Student: How does a small binder grip a surface made mostly of strands, where greasy side chains lie right beside polar and charged ones? It has to cover the former without stripping water from the latter and leaving them unpaired. Our target is a bacterial PilZ domain-containing protein.

Its sequence is: MRLTIEPKKEIYVLVNGKNIIKSRFHQTLPNDFFSIEQTKPHLEENHVNEIVLVSYSTNGENKKGRFGFEARIKAITSDRLVILHKLNDPAACELRSWPRIRHNLLPNIHASCQKKESQVVDVSCNGAHMILYESDTSSKIGAAVKLNFVFDDGEVNIEGQILRKWKDSFHRTHIAISFSEDNDISRFIY

The starting minibinder, 66 residues long, is: QSLSDVDFSGFSPTTLVEILVVLETKEAYEFLKAFVKKYRNNKNVSPEFLKFAESALEKLEKALSQ

Predicted complex (target, then binder):
């Protein structure tokens, strides 16, 4: 199936099963090849022939959501383009298999828990680790909580359940939260 | 998909040559062959680039003959 990704569309590349890096789509090439802009941090010659996961979101007329596919890195060009070979058709992204994105990879996340501002330590499609600035009665283990995450391009409201709660040596309250199954956060973190 | 669908204005001549080598198809070889021929007739092309492109053409020719 031919890729229908717009030029300069932001994409994510999962390297070595654990490093998520950002780039932009450049264009499709014959025989299931395509090019992307050089990533930050840079992909280097030692990554050539590695298989990576590529993920993108779309609001296209025929398909909406987050999609992913496998690709092999084939070359890094003098113009700082990365040439990849698509190995399978894009499919709905299986977010449970992707590592959590740490806050420093998404610096523009603002979050709240029960309408009170909170700090995000990490987040995935299944859950989050957050630091609460204030304690309240809704912070009990097992409690249902309402979460709001604000990204550069939108926001999402999620119901979740507190799995763990603890204090660190600086007296900050940490919670680990499991998200409800039918959440839309994947559109914004992958 | 054929090379005619590719937007070559988005690539430097060096990158174009590098991409054609990666593709390793008869179409890519014929395209590069025509490209090199055109550049041989152009006085404004650096000898270094022409040597690079000719080397790439040889590489493609070898890869396709195997």
């Amino acid at each position: 199936m031919r890729l229908t990704i717009e030029p300069k569309k932001e994409i994510y590349v999962l390297v070595n099963g654990k490093n998520i890096i950002k780039s932009r789509f450049h264009q499709t090439l014959p025989n299931d090849f395509f090019s992307i802009e050089q990533t930050k941090p840079h992909l280097e010659e030692n990554h050539v022939n590695e298989i990576v996961l590529v993920s993108y979101s779309t609001n296209g007329e025929n398909k909406k959501g987050r999609f992913g596919f496998e690709a092999r890195i084939k070359a890094i060009t003098s113009d700082r383009l990365v040439i990849l070979h698509k190995l399978n058709d894009p499919a709905a992204c299986e977010l449970r298999s992707w590592p959590r994105i740490r806050h420093n990879l998404l610096p523009n996340i603002h979050a709240s828990c029960q309408k009170k501002e909170s700090q995000v330590v990490d987040v995935s499609c299944n859950g989050a680790h957050m630091i609460l600035y204030e304690s309240d009665t809704s912070s009990k283990i097992g409690a249902a909580v309402k979460l709001n995450f604000v990204f550069d391009d939108g926001e999402v409201n999620i119901e979740g359940q507190i799995l763990r709660k603890w204090k660190d040596s600086f007296h900050r309250t940490h919670i680990a939260i499991s998200f409800s199954e039918d959440n839309d956060i994947s559109r914004f973190i992958y | 998909q054929s090379l005619s669908d590719v937007d070559f204005s988005g690539f430097s001549p060096t990158t174009l040559v590098e991409i054609l080598v990666v593709l390793e198809t008869k179409e890519a070889y014929e395209f590069l062959k025509a490209f090199v021929k055109k550049y041989r007739n152009n006085k404004n092309v650096s000898p270094e680039f022409l040597k690079f492109a000719e080397s790439a053409l040889e590489k493609l020719e070898k890869a396709l003959s195997q």

Tutor: Every structure and outcome here is computed, with effects on binding judged from modelled complexes rather than measured. Each round mutates the best design so far, called the reference, and is compared with it.

Student: What does L23H do, in the binder's first helix?

Tutor: It ranks lower. Leu23 rests against target Pro30 and Phe33. Histidine keeps Phe33, reaches target Asn31 and hydrogen bonds to the Pro30 backbone, but binder Gln1, Val6 and Thr15 give up contacts elsewhere. A polar ring probably suits this greasy patch less well than leucine.

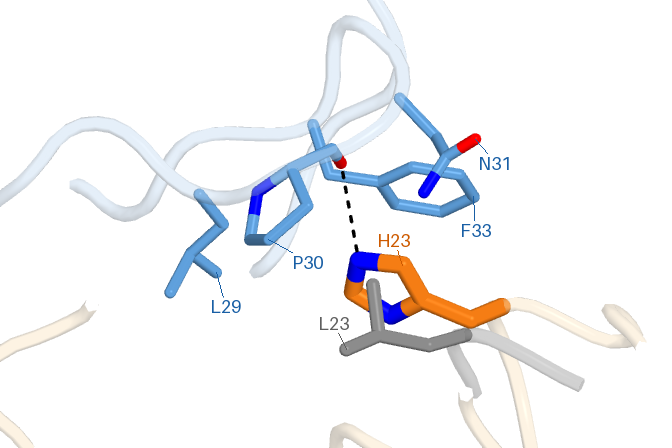
L23H beside target Leu29, Pro30, Asn31 and Phe33, with the old side chain gray, the new one orange and target residues blue. Only one of the repeated predictions is pictured each time, with dashes for its possible hydrogen bonds; the text counts only contacts that most of the models share.

Student: And L3R+S12V, in the loop before that helix?

Tutor: That is a predicted loss. Leu3 lies against target Pro30, whereas arginine finds no lasting partner. Ser12 hydrogen bonds to target Asp79 through both backbone and side chain, while valine, with no hydroxyl, only grazes it. Either mutation could be responsible.

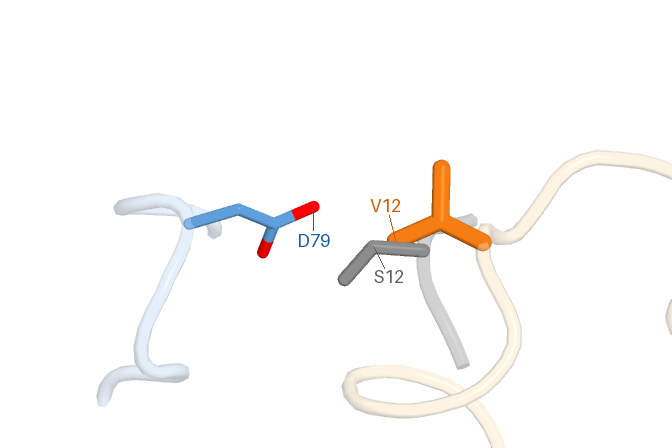
S12V shown with target Asp79.

Student: How does S2L+E18T fare?

Tutor: It ranks about level, so the reference stays. Binder position 2 only brushes target Pro30 either way. In the first helix, Glu18 leans on target Thr77 and hydrogen bonds to Ser78; the shorter threonine loses these and just reaches target Ala75. New packing, including binder Val22 against target Lys74, may compensate, or the glutamate's bonds may be worth little.

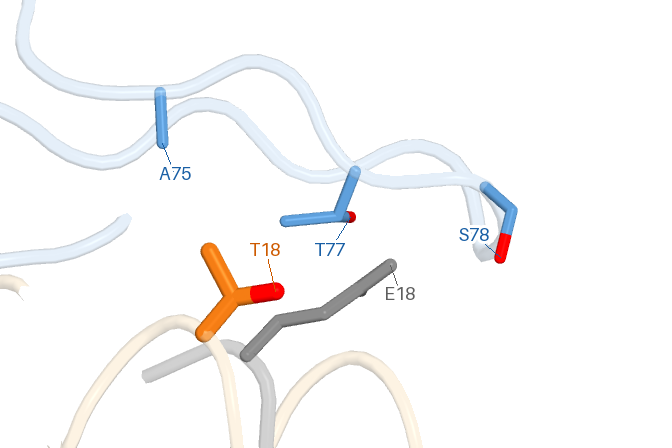
E18T with target Ala75, Thr77 and Ser78.

Student: What about E18Y+V22A, both in the first helix?

Tutor: The predicted loss is large. In the reference, Glu18 meets target Thr77 and Ser78, and Val22 covers target Phe33. The mutant cannot be placed reliably on the target, so there are no new contacts to read. Added bulk at 18 and lost packing at 22 are both plausible causes.

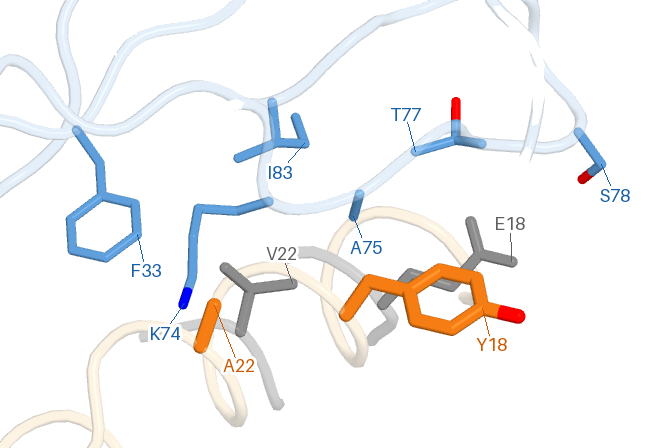
E18Y+V22A among target Phe33, Lys74, Ala75, Thr77, Ser78 and Ile83.

Student: Back in the opening loop, what comes of V6L?

Tutor: The ranking hardly moves, and valine stays. Val6 touches target Leu29 and Pro30; leucine keeps only Leu29, while the backbone of binder Gly10 gains a hydrogen bond to target His26. It looks like an even trade.

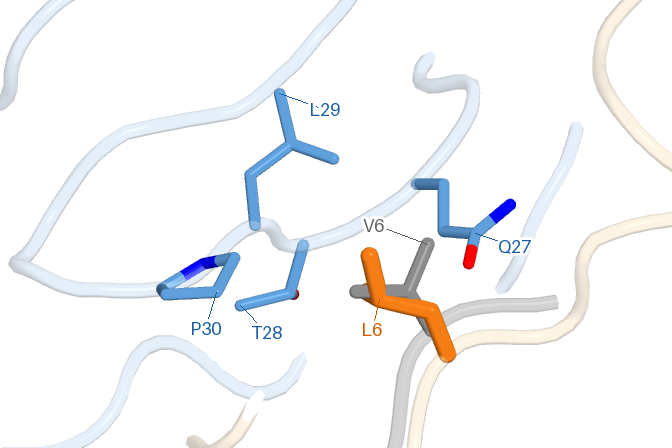
V6L with target Gln27, Thr28, Leu29 and Pro30.

Student: What happens with S2P+L3F?

Tutor: It ranks higher and becomes the reference. Phe3 sits against target Pro30 as leucine does, and binder Pro2 skims target Arg2 instead of Pro30. Binder Phe8 also settles onto Pro30, though Ser12 loses its backbone bond to target Asp79. Aromatic faces pair well with proline rings, and a proline in the binder may stiffen its loop, but this round cannot divide the credit.

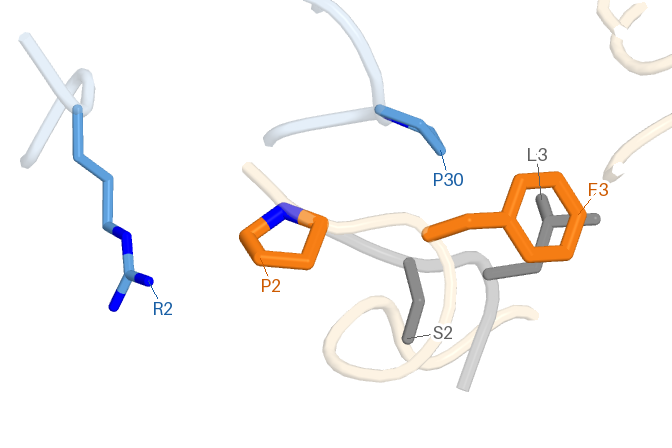
S2P+L3F with target Arg2 and Pro30.

Student: How about T15A, in the first helix?

Tutor: A predicted loss follows. Alanine still nestles against target Thr77 and Asp79, but lacks the hydroxyl with which Thr15 hydrogen bonds to Asp79. That suggests the carboxylate wants a donor here, although binder Val6 and Phe8 also lose some packing.

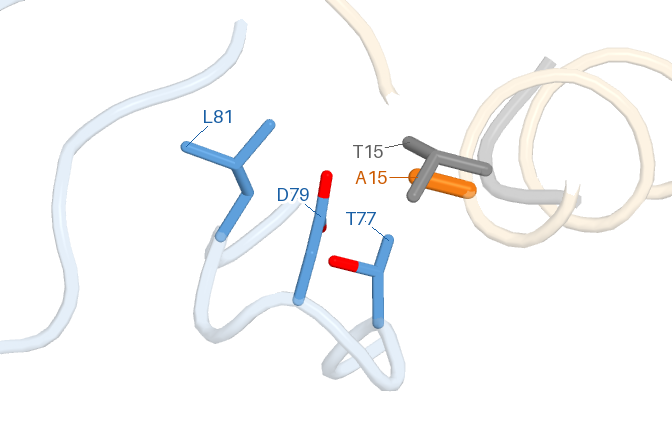
T15A with target Thr77, Asp79 and Leu81.

Student: And T15Y+V22I?

Tutor: This pair ranks far lower. Tyr15 keeps target Thr77 but leaves Asp79 and bonds to Ser78, while binder Glu18 loses its hold on Thr77 and the Ser78 backbone. Ile22 retains target Phe33 and adds Lys74. The long tyrosine may overshoot Asp79 and crowd Glu18, though isoleucine could share the blame.

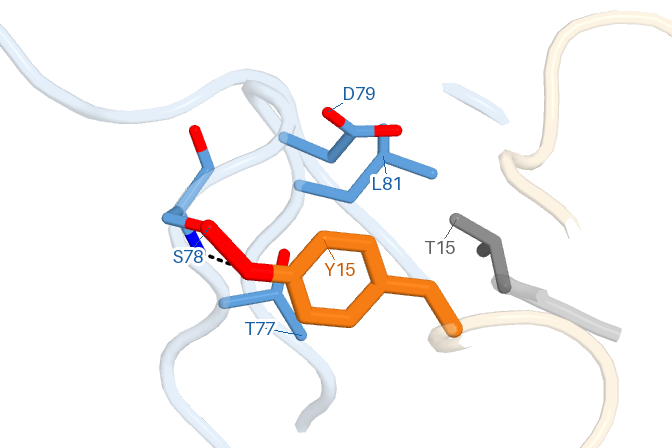
T15Y with target Thr77, Ser78, Asp79 and Leu81.

Student: Where does L23I land?

Tutor: About even with the reference, so it is not adopted. Isoleucine keeps target Phe33 and exchanges Pro30 for Asn31. An aliphatic side chain of this size apparently serves with either branching pattern.

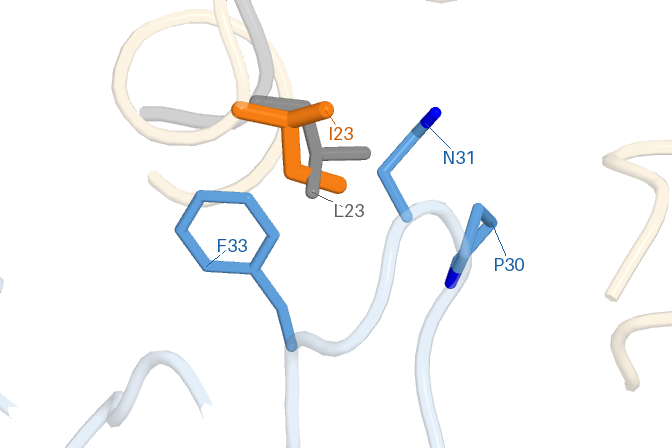
L23I with target Pro30, Asn31 and Phe33.

Student: What does I19F do, one helical turn earlier?

Tutor: It ranks lower. Ile19 fits against target Leu29 and Ile83, and phenylalanine adds Pro30 and Phe33 to those. However, binder Val6 comes off Leu29, Phe8 comes off Pro30, and Glu18 loses a hydrogen bond to target Ser78. The ring seems to win its contacts at its neighbours' expense.

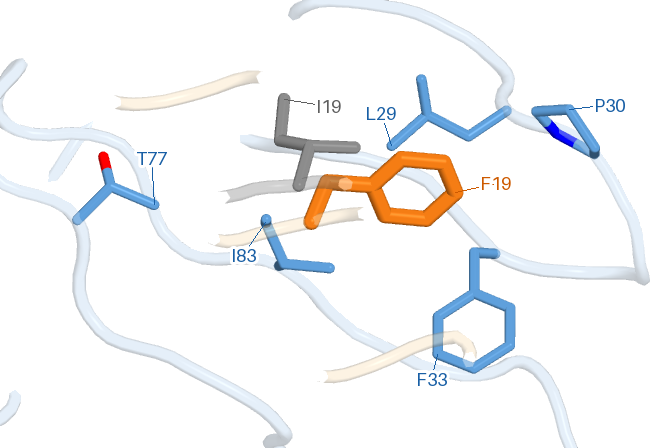
I19F among target Leu29, Pro30, Phe33, Thr77 and Ile83.

Student: What is the outcome of P2F+F3L+L23F?

Tutor: A large predicted loss. Binder Phe2 scarcely reaches target Pro30, and Leu3 takes over the contact that Phe3 makes there. Phe23 adds target Leu29 to Pro30 and Phe33, while binder Val6 and Ile19 lose Leu29 and Phe8 loses Pro30. Crowding by Phe23 is plausible, but the Pro2 and Phe3 pair disappears too, so the cause is uncertain.

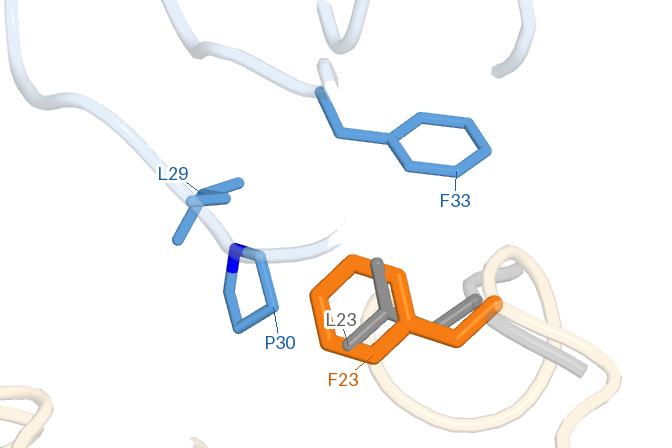
L23F with target Leu29, Pro30 and Phe33.

Student: And Q1R, at the binder's amino terminus?

Tutor: There is no real change, and glutamine remains. Gln1 rests on target Thr28. Arginine hydrogen bonds to it, and its backbone pairs with that of target Asn31, but its positive charge comes near target Arg2. Repulsion may cancel what the bonds offer.

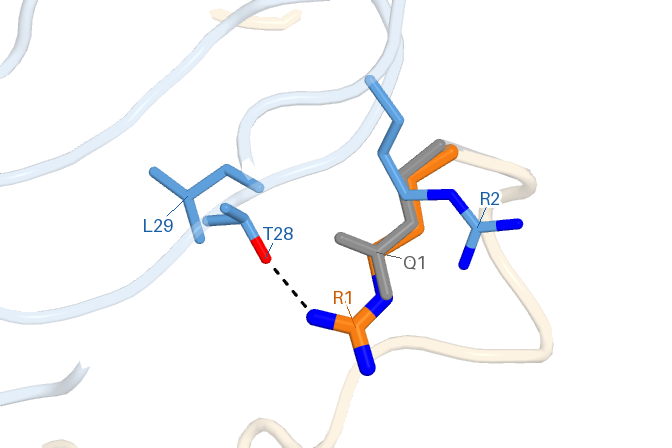
Q1R with target Arg2, Thr28 and Leu29.

Student: How does Q1N+T15K+E18D turn out?

Tutor: It ranks far below the reference. Gln1 on target Thr28, Thr15 on target Asp79 and Glu18 on target Ser78 are all replaced, and no trustworthy arrangement of the complex emerges. Lysine might look like a partner for Asp79, yet could be too long for the space threonine fills. That remains a guess, since the mutations come together.

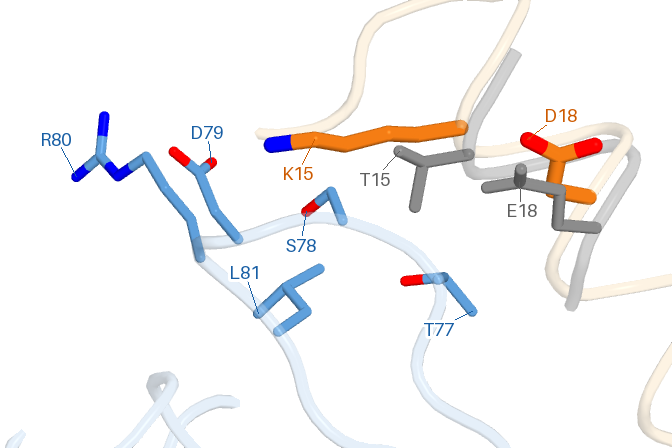
T15K+E18D with target Thr77, Ser78, Asp79, Arg80 and Leu81.

Student: What about F11Y+L16T+L23I?

Tutor: This is a predicted gain, and all three enter the reference. In the loop, Phe11 lies against target His26, Gln27, Leu29 and Leu81. Tyrosine keeps all but Leu29 and adds hydrogen bonds to target His26, Gln27 and Ser35. Binder position 16 makes no stable contact before or after, and Ile23 again meets target Asn31 and Phe33. Binder Ser12 regains its backbone bond to target Asp79, while Phe8 leaves target Pro30. Since L23I alone is neutral, a hydroxyl satisfying the polar groups around ring 11 is the likeliest explanation, though F11Y is never tested alone.

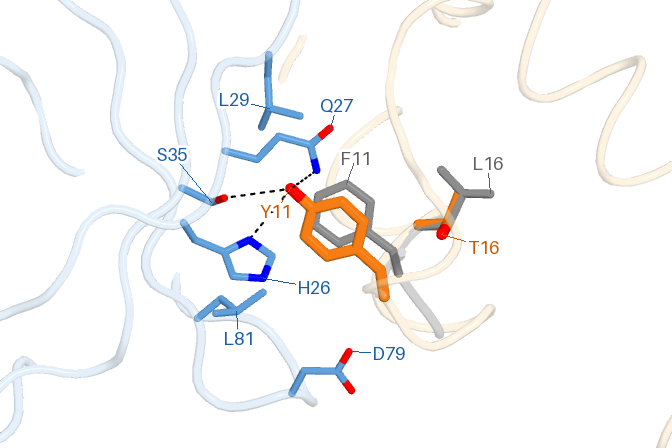
F11Y+L16T with target His26, Gln27, Leu29, Ser35, Asp79 and Leu81.

Student: What does G10L do, next door in the loop?

Tutor: It ranks higher and is carried forward. Gly10 hardly reaches target His26, whereas leucine lies against it. Binder Pro2 now rests on target Pro30, and Tyr11 gives up its bond to His26. Covering the histidine with a nonpolar side chain seems to help more than that lost bond hurts.

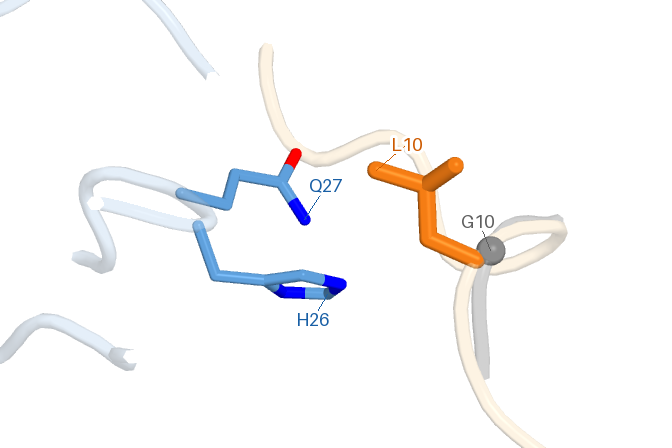
G10L with target His26 and Gln27.

Student: And K38R+S46T+L57A?

Tutor: The ranking is essentially unchanged, so they are left out. These binder positions lie in the second helix, a loop and the third helix, respectively. None holds a contact with the target before or after, which probably explains the indifference.

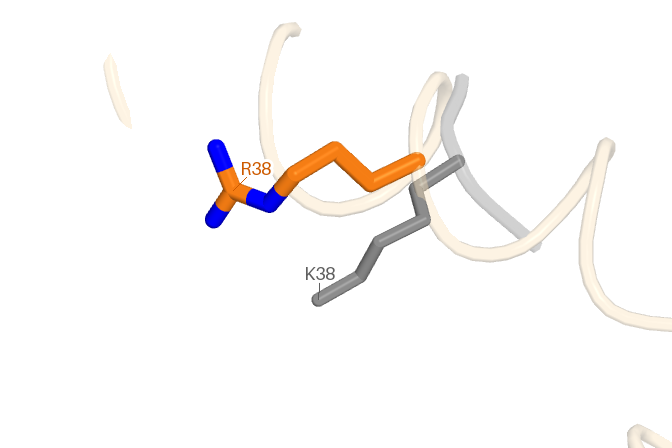
K38R, with no target residue near enough to draw.

Student: Which design is best overall?

Tutor: The one carrying S2P+L3F+G10L+F11Y+L16T+L23I. It ranks far higher than the start, and its interface is predicted with confidence.

Its sequence is: QPFSDVDFSLYSPTTTVEILVVIETKEAYEFLKAFVKKYRNNKNVSPEFLKFAESALEKLEKALSQ

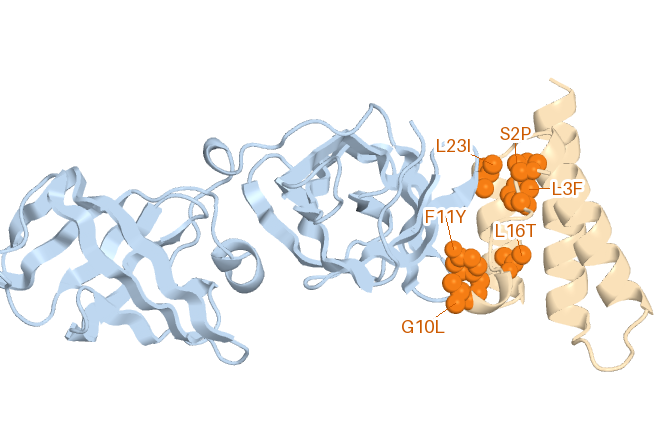
The whole final complex, with the target pale blue, the binder pale orange and side chains that differ from the start as orange spheres.

Student: So what does this target want from a binder?

Tutor: The predictions favor an interface carried by the opening loop and first helix. In the loop, they favor Pro2 with Phe3, alongside Val6, around target Pro30; leucine at 10 over target His26; and tyrosine at 11, resting on target Leu81 and bonding to Gln27 and Ser35.

At binder 12 and 15, they favor small hydroxyl side chains that donate hydrogen bonds to target Asp79. Glu18 pairs with target Ser78, though threonine appears tolerable there. At binder 19, 22 and 23, moderate aliphatic side chains suit the patch formed by target Leu29, Phe33 and Ile83.

They disfavor alanine at 15, phenylalanine at 19 and histidine at 23. With less certainty, because the mutations come in groups, they also warn against arginine at 3, valine at 12, long side chains at 15, tyrosine or aspartate at 18, alanine at 22 and phenylalanine at 23. Before adding bulk to the helix, weigh the contacts it gains against those its neighbours may lose.